Designing a minibinder against a Paragonimus calcium-binding protein

The site posed a problem of mixed chemistry: a largely helical surface where lysine, arginine and glutamate side chains lie among threonines, valines and a histidine. A binder had to cover the nonpolar patches while accommodating charges of both signs. The target was an S100/CaBP-9k-type calcium binding subdomain-containing protein from Paragonimus, possibly just one domain of it, and the binder was a 75-residue minibinder. All structures and binding effects here came from computation, and none from experiment.

Target sequence: MKELFHAYCEAANKGSKKATEKTIKKIFTDCKLYNDKLTVTVLEHALRKYNGNDVKEMDFEAFSKFIDTTLAEEYAKVGGINKPAAIKEIKDKIKNVSSSKCAGAPRCSSTSQPTAGGKAIVARPTRPIDKPKNTNAAKSTR

Starting binder sequence: SSEFMEELAQLPPDARDWVIFFYMLVRELRRKKRAGASREELEETRAKLRESIRRTRYYGAPRMARRLRRVLRAQ

Computed backbone of the complex, before any changes:
């Protein structure tokens, strides 16, 4: 997880070991952490709770602690699972990406993933910036 | 305003947190409008505002969620 995190930081800003909110969102997209319950809005809400109302850059220790505390708590609540299970689910998804794709060299930001059994059409799903459509429009307009 | 703050304090804590986040996003939306942000950028923020309203309702504050929806329409 640490190696993956630092690779994303470096790709976003050479020489950096800290992630911006944009970098964290990229990690979440590439690791397929978002779902119907864990949306970009939930992530942003959790980031603002953790860092105060001004989201700041986070080093790996802060990122790991954020996952273990604030994010896991929020995900557990929205997912109806306990906090240890939420932590495990998040970390397993990050670990799965790290171990299956970057056997020594992190490259999740540029990977269209022949290791996933072929051309990864999934390379395009990284831009839900416009709207978290899974929770926003279809479900609670009323 | 003092009545609103008291009402906020009476909400379930999770709903209150989402209401606080909602008003932070309202300030962000206003700032983006003043800066001439694109329609797409504004819609991104509006989508987050709508989700914040749904979360406010989900955590047990449906009356507040209706108020937030009225606030969003005025934006």
């Amino acid at each position: 997880m640490k190696e993956l995190f630092h690779a994303y930081c470096e790709a976003a800003n050479k020489g950096s070991k800290k992630a911006t909110e944009k970098t964290i969102k990229k990690i979440f997209t590439d690791c397929k952490l978002y779902n119907d319950k864990l949306t970009v809005t939930v992530l942003e809400h959790a980031l603002r709770k953790y860092n105060g109302n001004d989201v700041k850059e986070m080093d790996f220790e802060a990122f790991s602690k954020f996952i273990d505390t604030t994010l896991a708590e929020e995900y557990a609540k929205v997912g109806g699972i306990n906090k240890p299970a939420a932590i495990k689910e998040i970390k397993d998804k990050i670990k799965n990406v790290s171990s299956s794709k970057c056997a020594g060299a992190p490259r999740c930001s540029s990977t269209s993933q022949p290791t996933a059994g072929g051309k990864a059409i999934v390379a395009r799903p990284t831009r839900p910036i416009d709207k978290p459509k899974n929770t926003n429009a279809a479900k609670s307009t009323r | 305003s003092s009545e609103f703050m008291e009402e906020l304090a009476q909400l379930p804590p999770d709903a209150r947190d989402w209401v606080i986040f909602f008003y932070m996003l309202v300030r962000e939306l206003r700032r983006k409008k003043r800066a001439g942000a694109s329609r797409e950028e504004l819609e991104e923020t509006r989508a987050k505002l709508r989700e914040s309203i749904r979360r406010t309702r989900y955590y047990g504050a449906p009356r507040m969620a209706r108020r937030l929806r009225r606030v969003l329409r005025a934006q």

In the starting model, the binder's second helix laid W18, F21 and M24 against the target's stretch from T41 to R48, while D14 and D17 paired with target lysines. Its third helix contributed K48, E51, R55 and Y59. Mutations always refer to the binder, and each step began from the best design so far.

The first step was W18S/E44L/A47Q/R55Y. W18 had packed on target T41, V42 and H45, and R55 on target V78, while the other two made no steady contact. The variant was predicted to perform far worse than the starting design and was dropped. It had no reliable pose. Losing the large indole was a plausible cause, though four simultaneous mutations left that open.

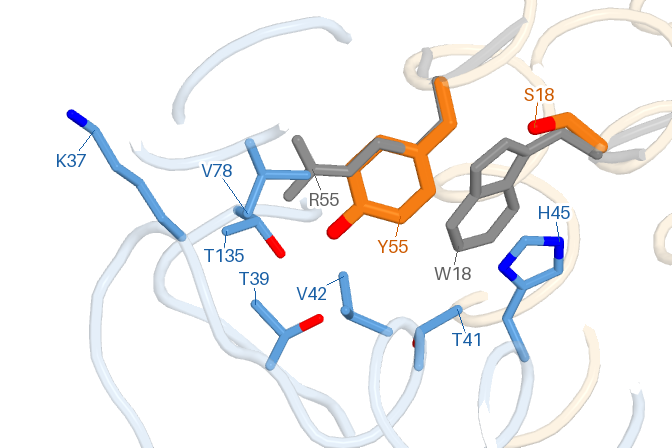
R55Y and W18S near target T41, V42, H45 and V78, with old side chains in gray, new ones in orange and target residues in blue. Only one of the repeated predictions is pictured each time, with dashes for its possible hydrogen bonds; some don't hold up in repeat predictions, and the text doesn't count them.

Next came R55N/Y58F, where R55 had rested on target V78 and Y58 had only grazed target K77 and V78. Predicted engagement intensified, and this became the best design so far. In a shifted pose, N55 made no steady contact and F58 packed on V78. A plain phenyl ring may have suited the valine, but removing an arginine near target K77 could also have helped.

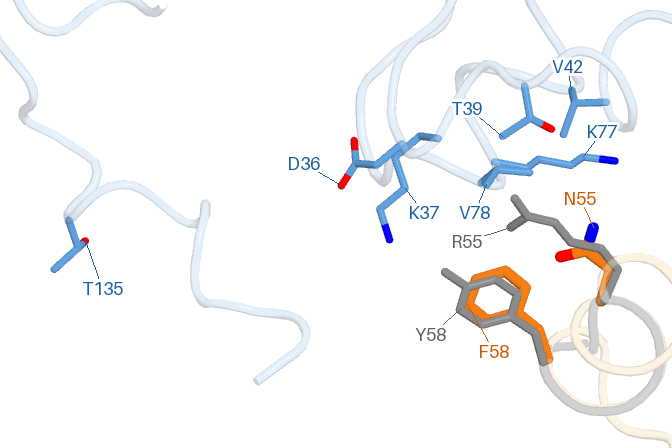
R55N and Y58F with target V42, K77 and V78.

D14N/D17E/K48N/E51Y altered much of the polar interface. D14, D17 and K48 had formed salt bridges with target K77, K49 and E44 respectively, and E51 had hydrogen-bonded to target T39 and T41. The set produced a large loss in predicted binding and was discarded. No dependable pose emerged, perhaps because several polar pairings were disturbed at once.

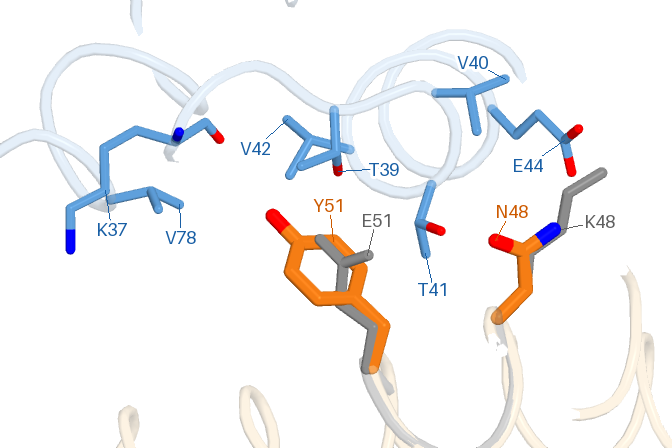
K48N and E51Y with target T39, T41 and E44.

In M24L/E51A, the methionine had lain against target R48 and the glutamate had bonded to target T39 and T41. The pair strongly disfavored binding in the model and was not kept. The binder shifted, with L24 touching target R48 and N53, and A51 touching only T41. Alanine's methyl group cannot accept hydrogen bonds from threonine hydroxyls, which probably outweighed the leucine's added contact.

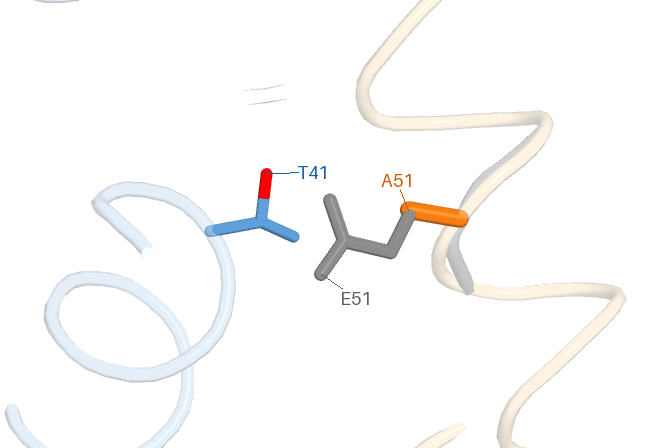
E51A beside target T41.

D17L/E51V put hydrophobic side chains in place of the carboxylates that had met target K49 and target T39 and T41. This form was predicted to perform far worse than the best design so far and was set aside. The model could not place it with confidence. Neither replacement can make the polar bonds of the original, and either might have been responsible.

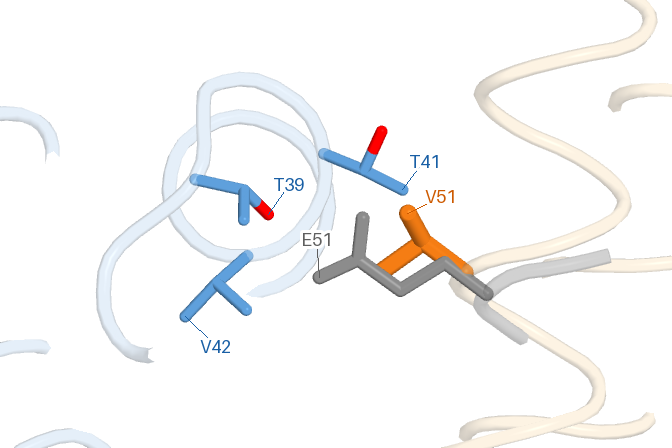
E51V with target T39, T41 and V42.

The following step was D17T/F21T/K48P/F58P. D17 had paired with target K49, F21 had covered target E44, H45 and R48, K48 had met target T41 and E44, and F58 had touched target V78. Expected engagement faded sharply, and the variant was dropped. It lacked a credible pose. Besides the lost contacts, two prolines probably disrupted the third helix, since proline has no backbone amide hydrogen to donate.

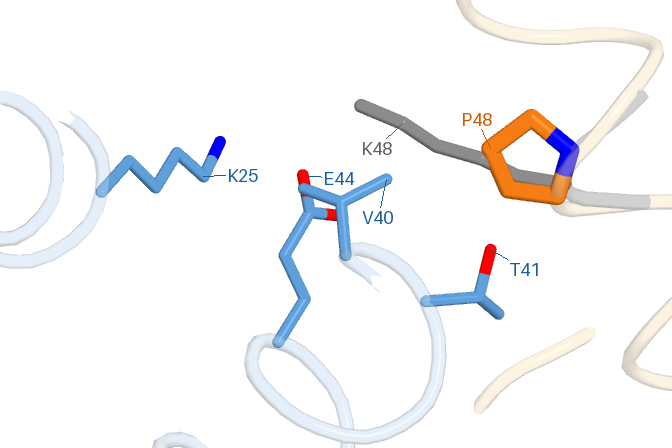
K48P with target K25, V40, T41 and E44.

F21D/K48W replaced the ring lying across target E44, H45 and R48, and the lysine paired with that same E44. It produced a large predicted loss in binding and was rejected. No trustworthy pose was found. Putting an acid near the target's glutamate while removing its positive partner was plausibly unfavorable, as was losing the ring.

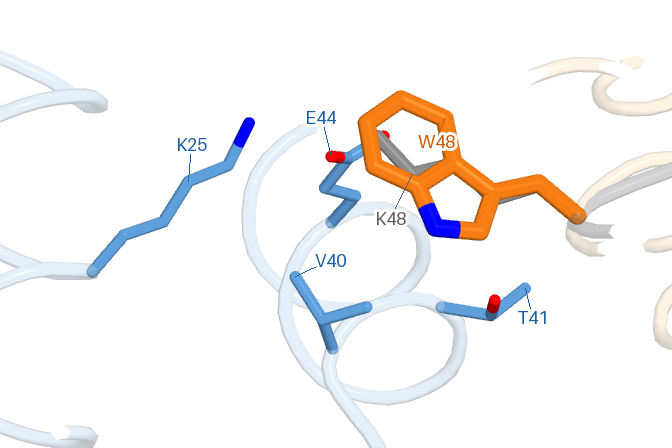
K48W with target K25, V40, T41 and E44.

W18Y/F58Y exchanged aromatics, at a tryptophan that had spanned target T41, V42 and H45 and a phenylalanine on target V78. The exchange heavily disfavored predicted binding and was not carried forward. In the altered pose, Y58 still packed on V78 and gained a hydrogen bond to the backbone of target K77, but Y18 reached only H45. The smaller ring's reduced coverage seemed the likelier cost.

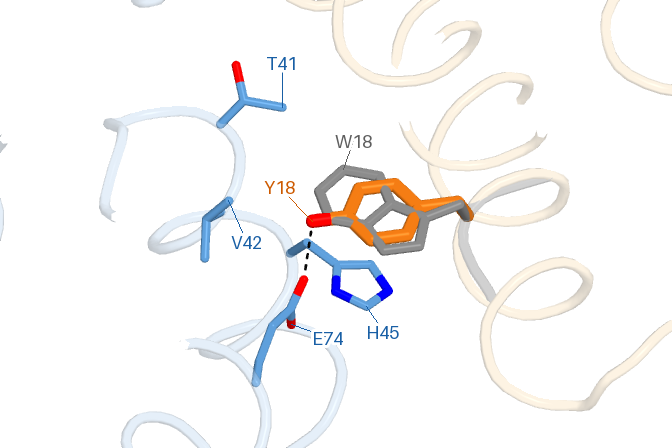
W18Y with target T41, V42, H45 and E74.

V19A/E28R/E41D/T45V changed four binder residues that had no steady contact with the target. This form was predicted to outperform the best design so far, and all four mutations were kept. The pose moved and R28 formed a salt bridge with target E44, while the others stayed out of contact. Turning a negative charge positive near that glutamate was the most evident explanation, although E28R was never tested alone.

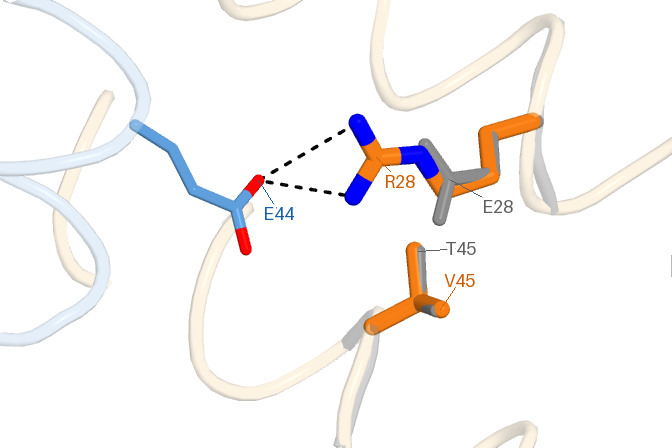
E28R and T45V with target E44.

Then came F21E/R28Q/E40F/Y59K. F21 had packed on target E44, H45 and R48, and R28 had paired with that E44. Y59 had lain on target K77 and hydrogen-bonded to the backbone of target V78, while binder E40 had no steady partner. Modelled engagement fell steeply, so the set was dropped. There was no reliable pose. Lost ring packing and new like-charge neighbors could both have contributed.

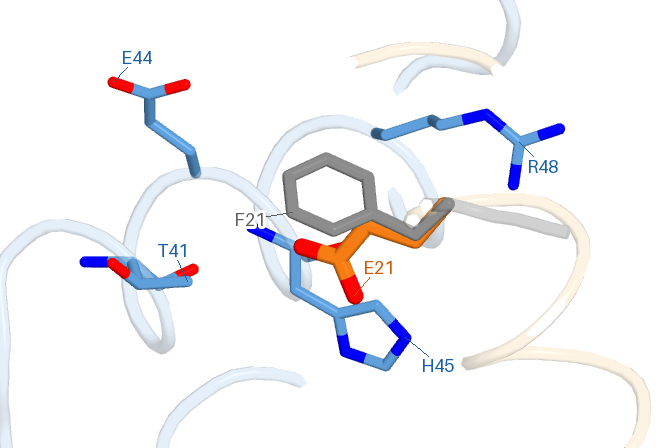
F21E with target T41, E44, H45 and R48.

W18Y/D41E again replaced the tryptophan on target T41, V42 and H45, and restored the original glutamate at a position away from the interface. It produced a large drop in predicted binding and was discarded. The binder could not be confidently placed. Because earlier designs had bound in the model with E41, the tyrosine was the likelier cause.

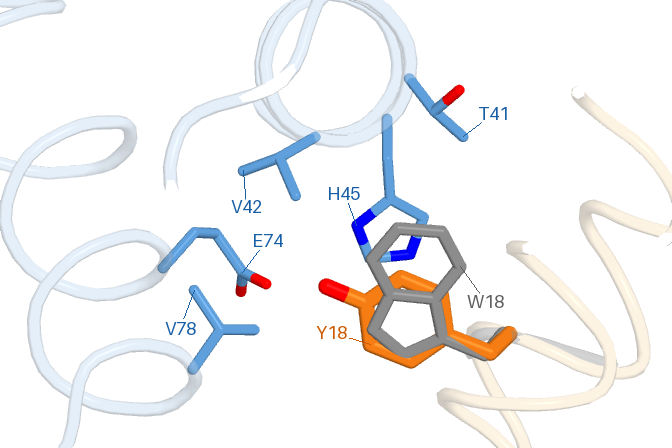
W18Y with target T41, V42, H45 and V78.

In K32D/N55Y, the lysine had made no steady contact and the asparagine had just brushed target V78. The pair favored binding in the model and became the best design so far. With a shift in pose, Y55 packed on target V42 and V78, while D32 stayed out of contact. Covering the valines with a ring probably helped, though an effect of the charge reversal could not be excluded. The same tyrosine had appeared in the first step, where its companions may have masked any benefit.

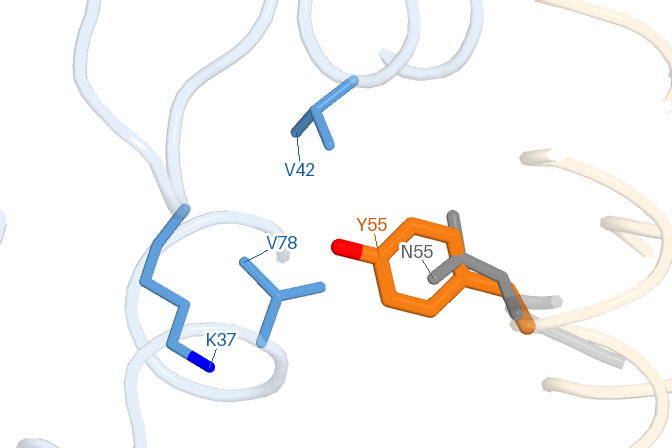
N55Y with target K37, V42 and V78.

W18S/K48L removed the indole from target T41, V42 and H45, along with the lysine that had packed on target T41 and paired with target E44. The variant was predicted to perform far worse and was not kept. It yielded no dependable pose. Serine probably left too much surface uncovered, and leucine could not replace the salt bridge.

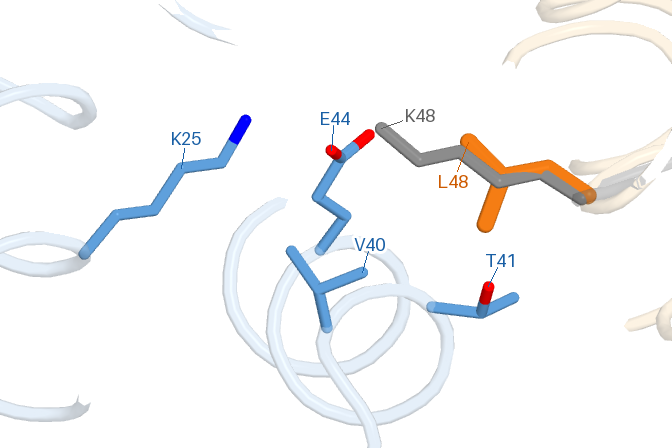
K48L with target K25, V40, T41 and E44.

D17N/K48R/E51V/Y59D changed the partners of target K49, of target E44, of target T39 and T41, and of target K77, in that order. Predicted engagement weakened greatly, and the set was dropped. No credible pose remained to inspect. The loss of the carboxylates at 17 and 51 was a possible reason, but no single mutation could be blamed.

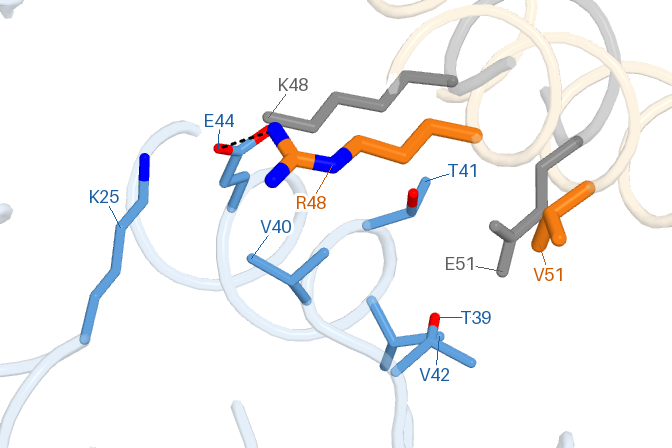
K48R and E51V with target K25, T39, T41 and E44.

F21W/K48R kept the chemical class of both residues. F21 had packed on target E44, H45 and R48, and K48 had paired with that E44 while lying near target K25. The step produced a large loss in computed binding and was rejected. Yet W21 touched the same residues, and R48 on the binder kept the salt bridge, packed on target V40 and T41, and remained near K25. The contacts did not explain the loss.

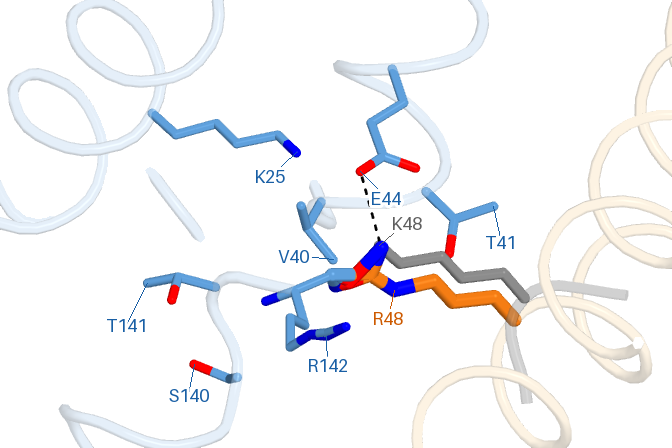
K48R with target K25, V40, T41 and E44.

In R31Q/D41Q/K48Y/E51R, the first two residues had no steady contacts, whereas K48 had paired with target E44 and E51 had bonded to target T39 and T41. The combination strongly disfavored predicted binding and was set aside. The model offered no reliable pose. Tyrosine lacks the lysine's charge, and arginine donates hydrogen bonds where glutamate accepts them, so both polar pairings were probably lost.

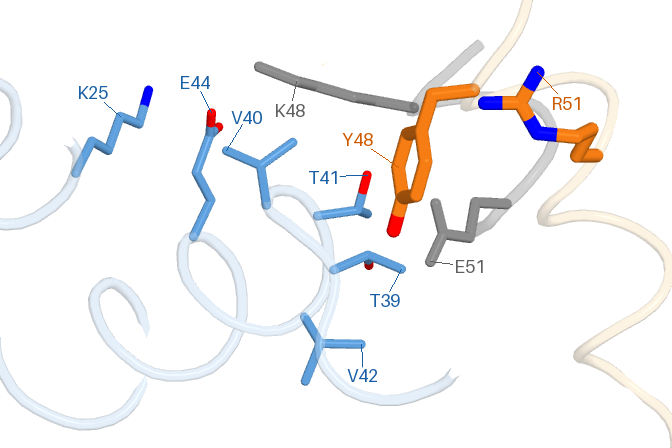
K48Y and E51R with target T39, T41 and E44.

D14Y/R28V/R31Q/Y59W followed. D14 had paired with target K77 while sitting close to target E74, R28 had paired with target E44, R31 had been free, and Y59 had packed on K77. This form was expected to perform far worse than the best design so far and was dropped. In a changed pose, Y14 packed on target K49, E73 and E74 and hydrogen-bonded to E73. W59 stayed on K77, and V28 and Q31 made no steady contact. The new packing apparently did not make up for the lost salt bridges.

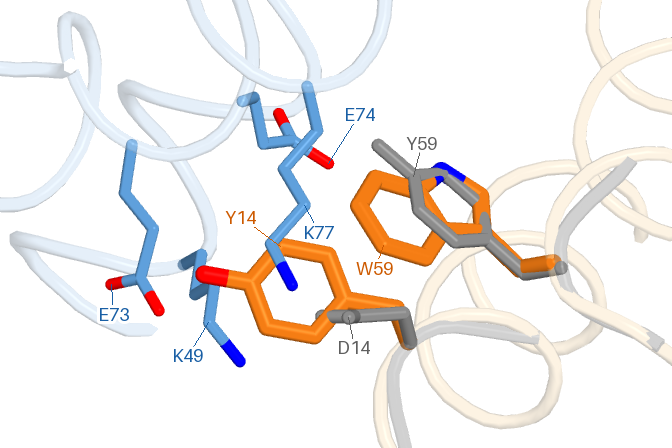
D14Y and Y59W with target K49, E73, E74 and K77.

D41E/Y55L changed a noncontacting aspartate and the tyrosine on target V42 and V78. Predicted engagement remained about steady, so the best design so far was retained. The pose shifted, L55 touched only V78, binder E41 stayed out of contact, and D14 no longer lay close to target E74. Leucine may have supplied enough nonpolar packing, or relief of that repulsion may have offset the lost V42 contact.

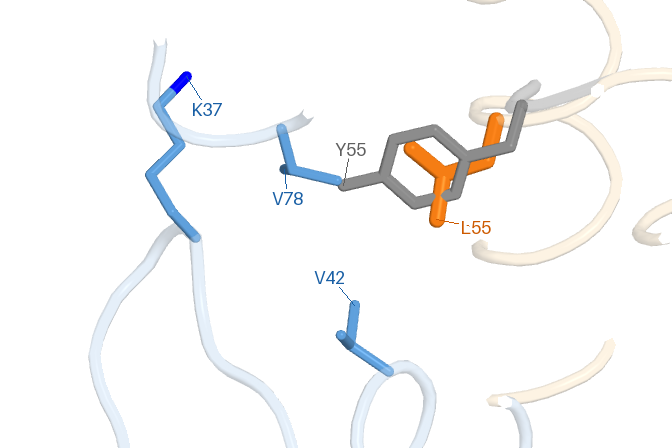
Y55L with target K37, V42 and V78.

In L25E/E44M/E51R/Y59H, L25 had skimmed target E44, the binder's own E44 had no steady partner, E51 had bonded to target T39 and T41, and Y59 had packed on target K77. The set produced a large loss in predicted binding and was discarded. It had no trustworthy pose. An added acid near the target's glutamate and the reversed charge at 51 were both plausible causes.

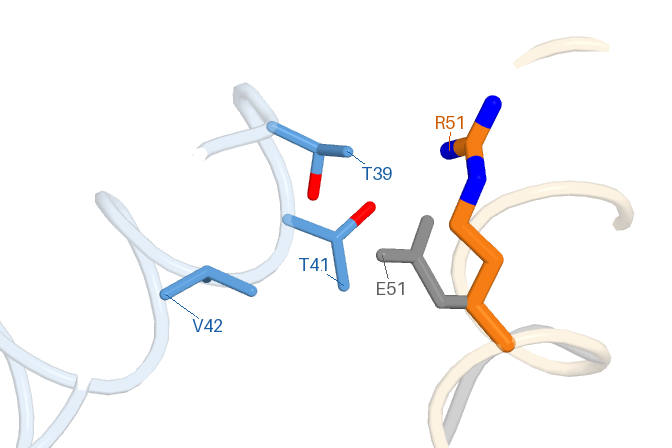
E51R with target T39, T41 and V42.

The best design overall was the one reached with K32D/N55Y. Relative to the start it carried V19A/E28R/K32D/E41D/T45V/R55Y/Y58F, and it was predicted to bind far better, with a confidently modelled interface.

Final binder sequence: SSEFMEELAQLPPDARDWAIFFYMLVRRLRRDKRAGASREDLEEVRAKLRESIRYTRFYGAPRMARRLRRVLRAQ

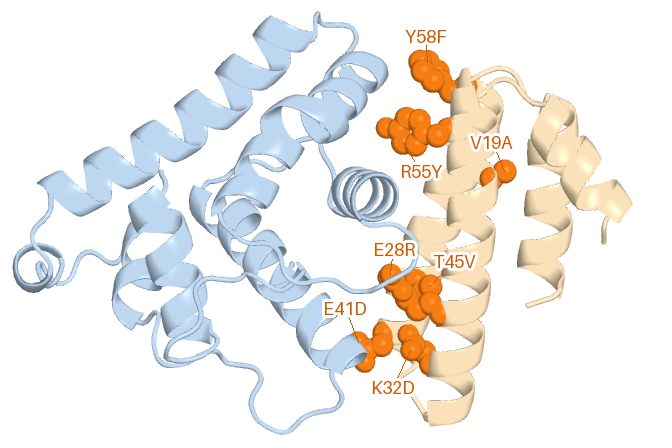
The final complex, with the target in pale blue, the binder in pale orange and side chains that differ from the start as orange spheres.

The predictions favored an aromatic center, with binder W18 on target T41, V42 and H45 and binder F21 across target E44, H45 and R48. Beside these, M24 lay on target R48 and Y59 on target K77. Position 55 appeared to suit a sizable hydrophobic side chain reaching target V78, with tyrosine and leucine about equal. F58 was carried forward but was not among the steady contacts of the final model.

Around that center, the predictions favored matched polar groups: aspartates at 14 and 17 for target K77 and K49, R28 and K48 for target E44, and E51 to accept hydrogen bonds from target T39 and T41. They argued against shrinking W18, placing acids near target E44, putting proline in the contact helices and trading salt bridges for bulk. Every variant that altered W18, F21, K48 or E51 fared far worse in the model, even with conservative replacements, although each carried other mutations too. The predicted gains came from steps that left those residues intact and added charge pairing or nonpolar packing around them.